User: The target is bacterial D-aminoacyl-tRNA deacylase, an enzyme that removes D-amino acids wrongly attached to tRNA. The binder is a designed 73-residue miniprotein.
Target sequence: MRIVIQRVSQAKVEVQGRAVGEIDRGLMVLVGVGHGDTLAEVKWLAEKTASLRIFPDDDGKMNRSLLDIGGSVLAISQFTLLGDCRKGRRPGFTDAAEPQIASERYEDYMQCLRDLGVRVEQGIFAADMQVRLTNDGPVTLVIDRVPS
Starting binder sequence: GEELDPVVSARRDGRKVTIDMRLPPDFDAAPALLVLLPLLATPEPVLEADFGDLTVTAERDDDGRVTARIRRR

Backbone model:
Amino acid sequence: MRIVIQRVSQAKVEVQGRAVGEIDRGLMVLVGVGHGDTLAEVKWLAEKTASLRIFPDDDGKMNRSLLDIGGSVLAISQFTLLGDCRKGRRPGFTDAAEPQIASERYEDYMQCLRDLGVRVEQGIFAADMQVRLTNDGPVTLVIDRVPS
Amino acid sequence: GEELDPVVSARRDGRKVTIDMRLPPDFDAAPALLVLLPLLATPEPVLEADFGDLTVTAERDDDGRVTARIRRR
């Protein structure tokens, strides 16, 4: 499972010109589900998303997490994330999960975040989406968790 | 190779950067975002990177807008 985290002061997703998810300060997260991803990868990445200290404190030091600031997540499903770097992975590894599994793990990721106390807004799985955000950065992270 | 037009653009307004992304079904725009964002932090007019069988090119226009496109090799 791979996520791309972008720190934002606001983010919104639209489908057919209608807003379907919107956040203020927090993280826009692109979620790519790999073949064989389980709840273990999901939980690990959700906990990382919520707990990484990537927000400034009162002294401007990166000491606060998403939870500490009460920030939100806009979670956006991607079928394939970063064009599937198969050439950088050894034989027998598969790329994207089947759509049904990808949808389930995406929902699991959002539910794990909600269980941690994070407000989660979402896109629509497999829809033609327009995402607009205000970058609060530069803070962009690519985080992988691969099944063992 | 097949070329896929990018759907990511950015505009700087002072210190704020607004980013627009179009995410069609089965299209991964994340490589375009990852090339576009570093370009905003440099004086370079163009930045290019490979992501597996994809080549991503980000370009700054005369108005300071940055756009990224994806080409499949």
How does the starting design sit on the target?

Reply: Its strand 2 pairs with a target strand. Binder Val17, Ile19, Met21 and Leu23 form backbone hydrogen bonds with target Asn135, Leu133, Val131 and Met129. Met21 and Leu23 also bury nonpolar side chains there, while Asp20 and Arg22 make salt bridges with target Arg132 and Asp128. Next comes a loop, where Pro25 rests on target Ala126, Ala127 and Asp128, and Asp28 bonds to the backbone of target Leu81. Helix 1 adds Leu34 against target Val142 and Leu37 against Thr140. All of this is modelled: a structure prediction model supplies the poses, and each mutation's effect comes from comparing how it rates the interfaces, not from measurement.

User: Take strand 2 first. What does valine in place of Ile19 do?

Reply: It is computed to be unfavorable, so the parent stays as it is. Val19 keeps both the backbone pairing and the packing on target Leu133. The contacts don't explain the loss, though valine's smaller side chain may fill the space less well.

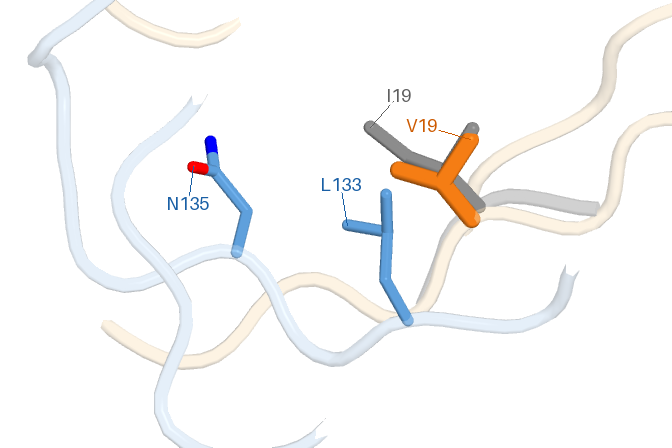
Valine in place of Ile19, near target Leu133 and Asn135, with the old side chain gray, the new one orange and the target blue. The close-ups each come from a single predicted structure, whose polar contacts are dashed; the text follows the consensus of the predictions, so the two can differ.

User: And tryptophan in place of Gly52, out in a loop?

Reply: This mutation is expected to hurt, and the parent is kept. Gly52 only grazes target Cys85; Trp52 reaches toward target Arg2 and Pro91 but touches them just as lightly. A large aromatic side chain with so little to rest on probably gains nothing here.

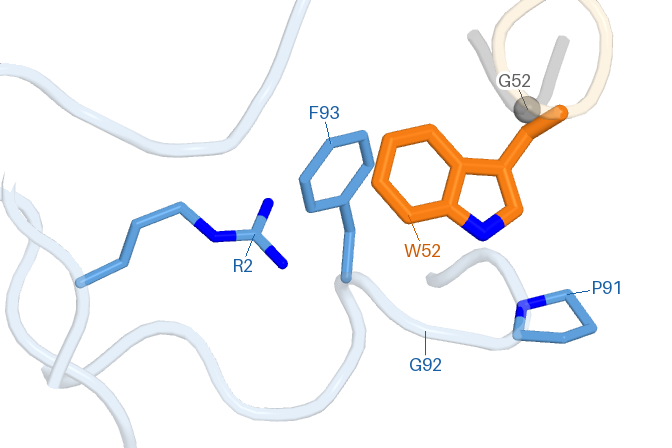
Tryptophan in place of Gly52, with target Arg2, Pro91, Gly92 and Phe93.

User: Pro25 sits against the two target alanines. What if methionine replaces it?

Reply: That is a large predicted loss, and Pro25 remains in the parent. The model no longer places the binder with confidence, so there are no new contacts to interpret. Methionine is nonpolar too, so lost hydrophobicity is an unlikely cause; this spot seems to need proline itself.

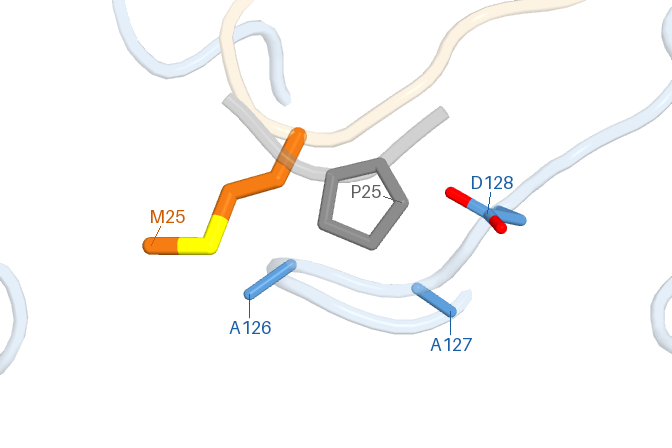
Methionine in place of Pro25, beside target Ala126, Ala127 and Asp128.

User: What about glutamine in place of Phe27, in the same loop?

Reply: It is predicted to strengthen binding, and this design becomes the parent. Neither side chain does more than brush target Gln78, so no new contact accounts for the gain. Perhaps a polar side chain simply suits a position where an aromatic ring has almost nothing to pack against.

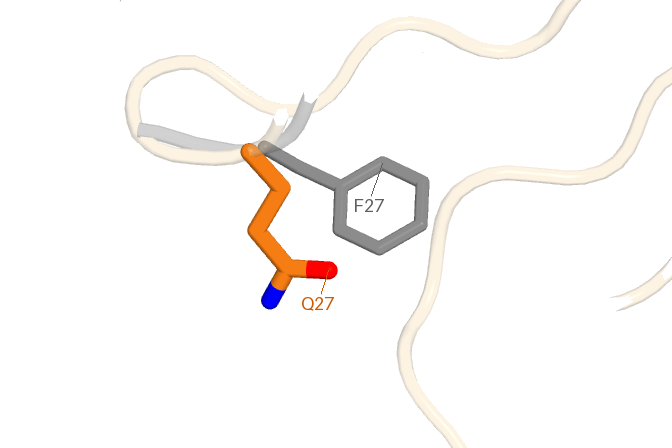
Glutamine in place of Phe27, with no target residue close enough to be drawn.

User: With Gln27 in place, how does asparagine do in place of Leu23?

Reply: Binding is predicted to weaken sharply, so Leu23 stays. In the parent it packs on target Met129 and Val131 and pairs with Met129 through the backbone. With Asn23 the model finds no pose it trusts. A polar side chain is likely a poor match for those nonpolar neighbors.

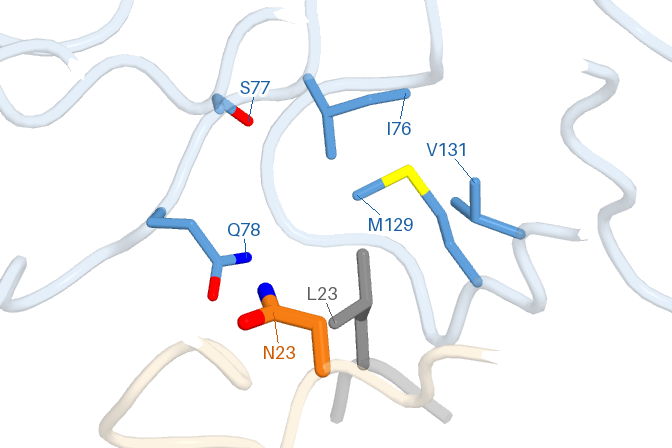
Asparagine in place of Leu23, laid onto the parent's pose, near target Ile76, Ser77, Gln78, Met129 and Val131.

User: At the other end of the strand, what does leucine in place of Val17 do?

Reply: It is computed to be unfavorable, and the parent is unchanged. Leu17 retains the backbone pairing with target Asn135 and still packs on it, so the contact list gives no reason. The larger side chain may fit less comfortably.

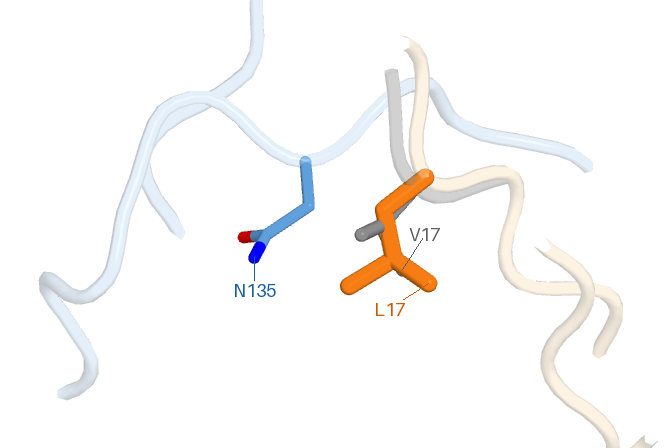
Leucine in place of Val17, next to target Asn135.

User: Now two mutations at once: isoleucine in place of Asp26 and leucine in place of Phe51.

Reply: Together they are expected to hurt badly, and neither is kept. Phe51 packs on target Leu82 and Cys85, whereas Leu51 only skims Cys85, perhaps because it is smaller and lacks the ring. Residue 26 stays at the fringe, near target Phe79, and Pro25 loses its contact with target Ala126. The pair can't show which mutation does the damage.

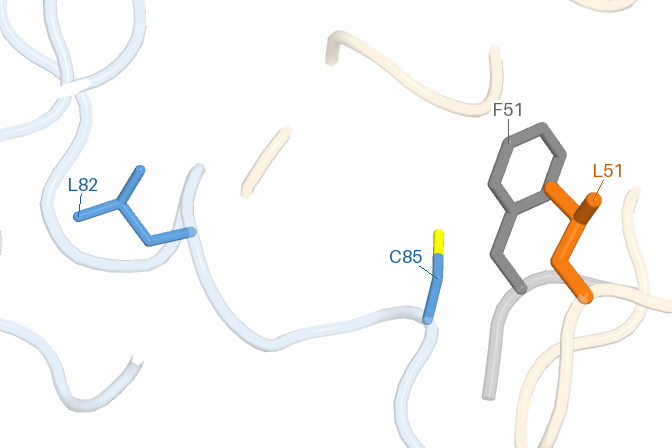
Leucine in place of Phe51, from the design that also carries Ile26, near target Leu82 and Cys85.

User: Does methionine work in place of Pro31, on helix 1?

Reply: No, it is a large predicted loss, and Pro31 stays. Pro31 packs on target Leu82, while Met31 finds no lasting partner. Nearby, Asp28 lets go of target Leu81 and Ala29 loses its backbone bond to Gln78. New hydrogen bonds from Gln27 and Asp28 evidently don't compensate.

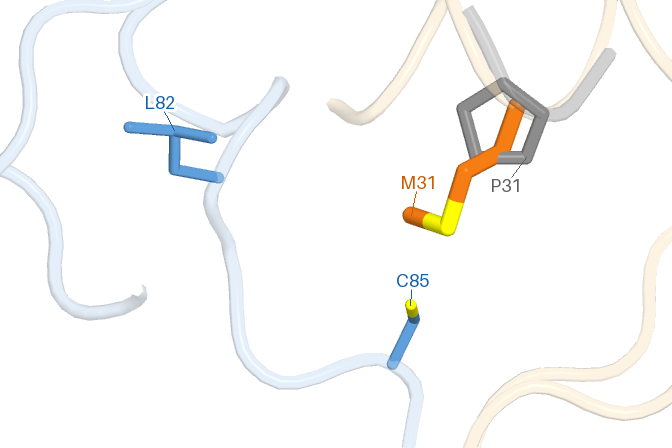
Methionine in place of Pro31, with target Leu82 and Cys85.

User: Another pair: valine in place of Leu23 and glutamine in place of Leu37.

Reply: The combination is computed to be favorable and becomes the new parent. Val23 keeps its pairing and packing with target Met129, trading Val131 for Ile76. Gln37 gives up packing on target Thr140 and hydrogen bonds to target Gln6 and Asn135 instead. A polar side chain plausibly suits those polar partners, but the gain belongs to the pair.

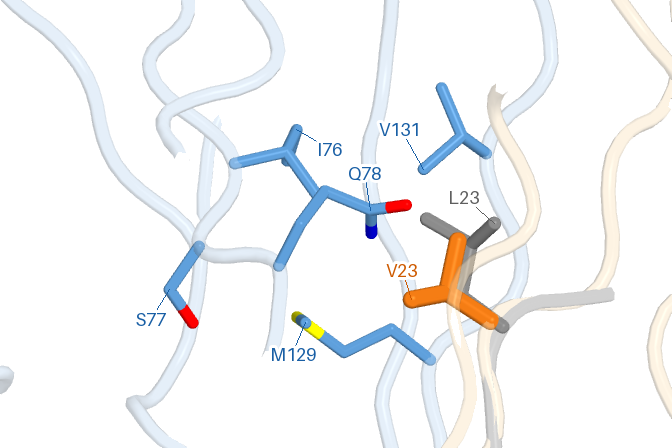
Valine in place of Leu23, from the design that also carries Gln37, near target Ile76, Ser77, Gln78, Met129 and Val131.

User: On that parent, what about threonine in place of Ile19 together with asparagine in place of Asp28?

Reply: A large loss is predicted, and the parent holds. Thr19 adds a hydrogen bond to target Asn135 but no longer packs on it. Asp28, which bonds to the backbone of target Phe79 through Leu82, becomes an Asn28 that bonds only at Leu81. Gln37 also loses its bond to Asn135. Which mutation matters more is unclear from the pair.

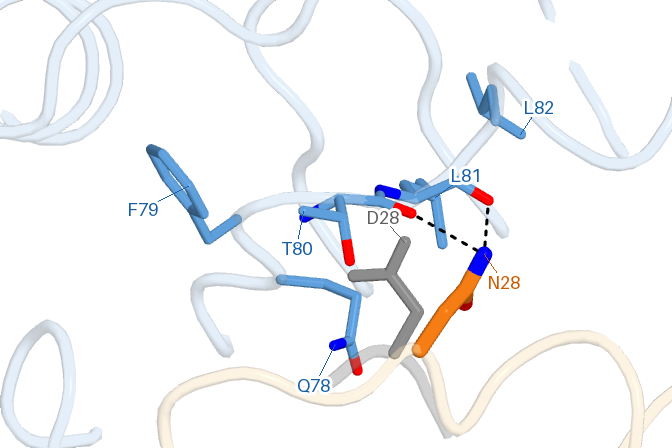
Asparagine in place of Asp28, from the design that also carries Thr19, near target Gln78, Phe79, Thr80, Leu81 and Leu82.

User: What happens with leucine in place of Met21?

Reply: It is predicted to weaken binding greatly, so Met21 stays. Met21 packs on target Met28, Leu30 and Val131; Leu21 keeps only Leu30, plus the backbone pairing. Both residues are nonpolar, so the difference probably lies in size and shape.

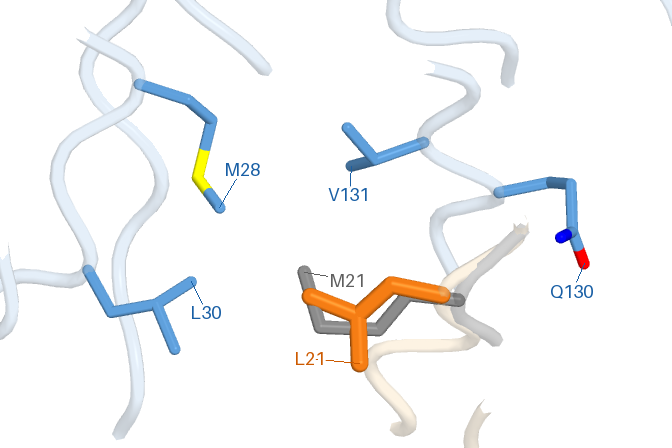
Leucine in place of Met21, among target Met28, Leu30, Gln130 and Val131.

User: And phenylalanine in place of Leu54?

Reply: This one is expected to hurt, leaving the parent in place. Neither Leu54 nor Phe54 holds a steady contact with the target, though Phe51 nearby loses its packing on target Leu82. The added aromatic bulk appears to buy nothing.

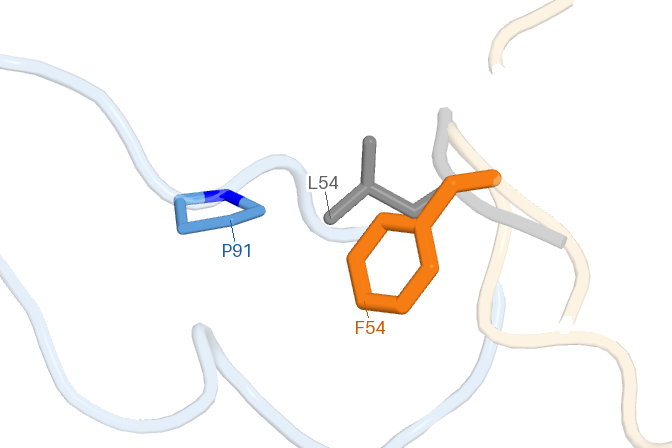
Phenylalanine in place of Leu54, with target Pro91.

User: Back to threonine in place of Ile19, this time without the change at Asp28.

Reply: Alone, it is still a predicted loss, though a smaller one than with Asn28, and Ile19 is retained. Thr19 again gains the hydrogen bond to target Asn135 and gives up packing there. The new polar contact seemingly doesn't repay the lost nonpolar surface.

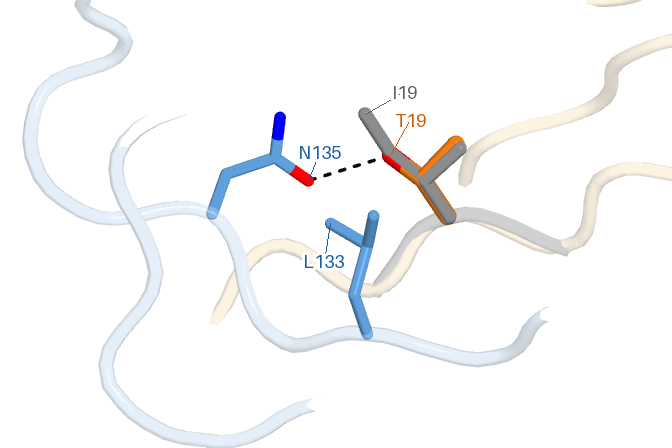
Threonine in place of Ile19, near target Leu133 and Asn135.

User: Could tryptophans in place of both Ile19 and Asp20 do better?

Reply: They are computed to be strongly unfavorable, and the parent remains. Trp19 keeps Ile19's contacts with target Leu133 and Asn135. Trp20 still packs on target Arg132 but, being uncharged, can't keep Asp20's salt bridge. That is a likely contributor, though the two mutations aren't separated.

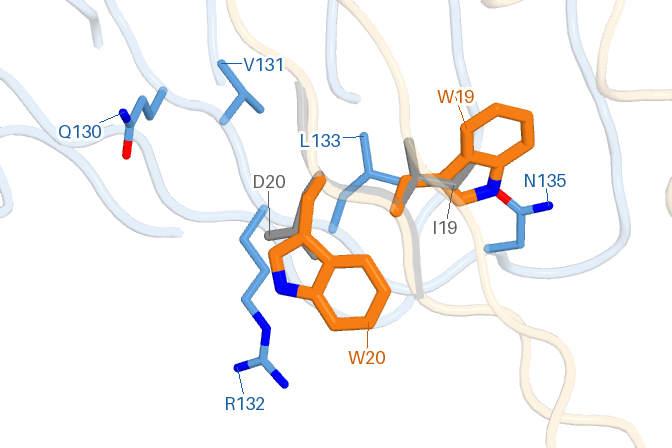
Tryptophan in place of Ile19 and of Asp20, with target Gln130, Val131, Arg132, Leu133 and Asn135.

User: Then asparagine in place of Asp28, with Ile19 left alone?

Reply: By itself it is a predicted gain, and this design is the new parent. The contacts wouldn't suggest so: Asp28's bonds to the target backbone disappear, leaving Asn28 a hydrogen bond to target Gln78. Removing the negative charge may help, but that is only a guess. Since the same mutation fares badly beside Thr19, its benefit seems to depend on its surroundings.

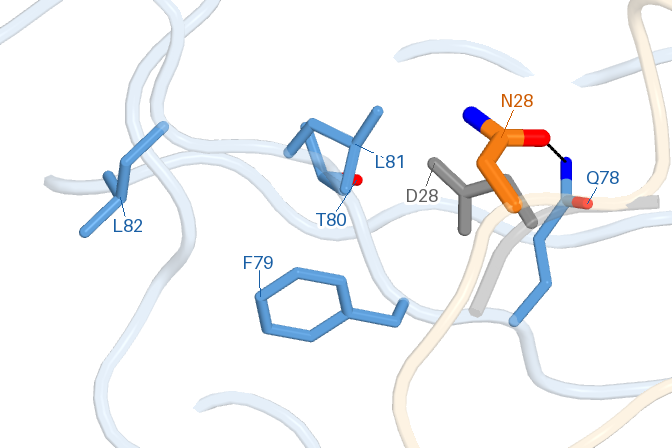
Asparagine in place of Asp28, near target Gln78, Phe79, Thr80, Leu81 and Leu82.

User: With Asn28 present, what do leucine in place of Met21 and phenylalanine in place of Leu54 do together?

Reply: The pair is expected to hurt a great deal, and neither is adopted. Leu21 again loses target Met28 and Val131 as packing partners. Phe54 merely grazes target Cys85, and Pro25 lets go of Ala127. The likeliest problem is the poorer fit at position 21, but this design alone can't prove it.

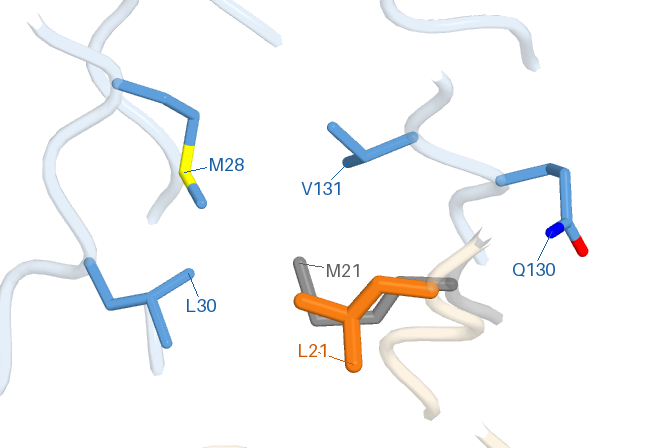
Leucine in place of Met21, from the design that also carries Phe54, with target Met28, Leu30, Gln130 and Val131.

User: And leucine in place of Met21 alone on this parent?

Reply: The predicted loss is large here too, so Met21 stays. The same packing on target Met28 and Val131 goes missing. Extra contacts from Gln27 and Asn28 to target Gln78 and Thr80 don't make up for it, which points again to methionine's particular size and shape.

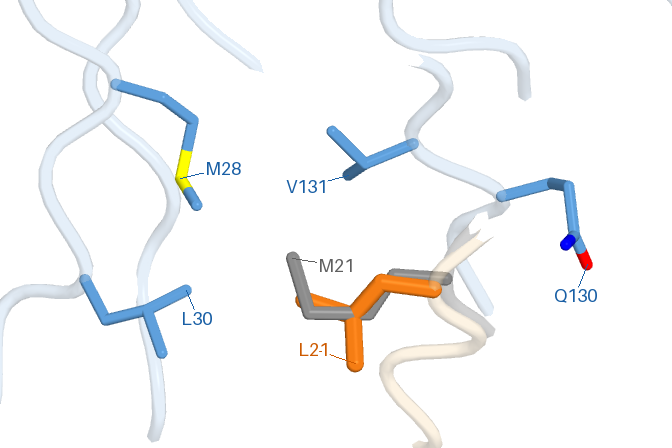
Leucine in place of Met21 on the parent with Asn28, near target Met28, Leu30, Gln130 and Val131.

User: Does adding asparagine in place of Pro24 rescue leucine in place of Met21?

Reply: It doesn't; the pair is predicted to weaken binding severely, and the parent stands. Leu21 packs on target Val131 this time but misses Met28 and Leu30. Asn24 gains a backbone hydrogen bond to target Gln78, while Pro25 shifts from Ala127 and Asp128 toward Phe79. Asn24's own effect remains unknown.

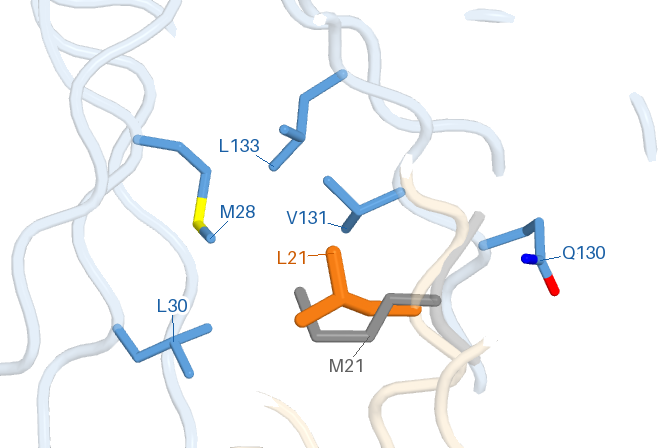
Leucine in place of Met21, from the design that also carries Asn24, with target Met28, Leu30, Gln130, Val131 and Leu133.

User: What about isoleucine in place of Val17?

Reply: It is a large predicted loss, and Val17 is kept. Ile17 preserves the pairing and packing with target Asn135, and Gln27 even gains a backbone bond to Gln78. The contacts leave the result unexplained; as with leucine here, extra size may be unwelcome.

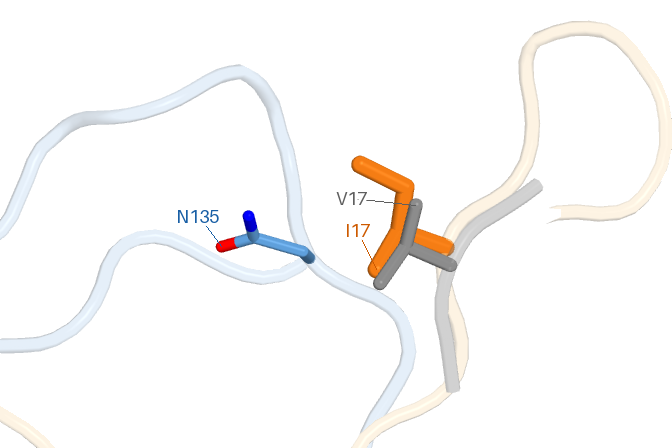
Isoleucine in place of Val17, beside target Asn135.

User: So which design is the overall best?

Reply: The parent carrying Val23, Gln27, Asn28 and Gln37, which is predicted to bind far better than the starting design.
Final binder sequence: GEELDPVVSARRDGRKVTIDMRVPPDQNAAPALLVLQPLLATPEPVLEADFGDLTVTAERDDDGRVTARIRRR

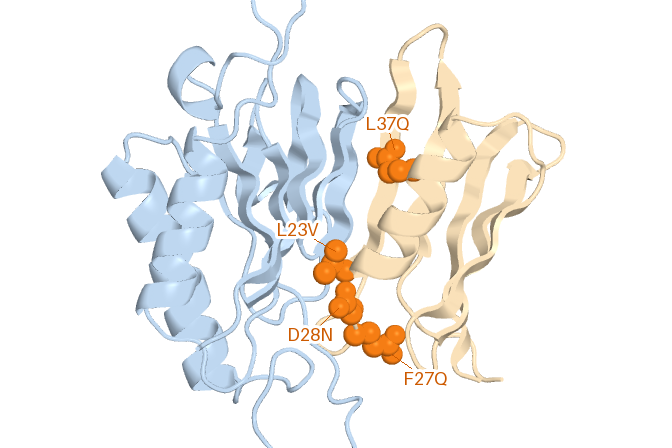
The whole final complex, target pale blue and binder pale orange, with the side chains that differ from the start as orange spheres.

User: What does this target want from a binder, then?

Reply: The predictions favor a strand that pairs with target residues 129 to 135 and carries closely fitted nonpolar side chains. Position 21 wants methionine, since leucine fares badly every time. Position 17 favors valine over leucine or isoleucine, and position 19 favors isoleucine over valine or threonine. Position 23 should stay nonpolar: asparagine fails there, while valine does well, though only tested alongside Gln37.

Charge belongs opposite charge. Asp20 faces target Arg132 and Arg22 faces Asp128, although Asp20 is tested only in a pair and Arg22 not at all. In the loop and helix, Pro25 and Pro31 are best left as proline. Glutamine is favored at 27 and, with the doubt of a paired test, at 37, where it meets target Gln6 and Asn135. Asparagine is favored at 28 as long as Ile19 is kept.

What to avoid is a polar side chain among target Met129 and its nonpolar neighbors, or aromatic bulk at 52 or 54, where the target offers little to hold it. Keeping the listed contacts is no guarantee either, because several predicted losses leave them intact.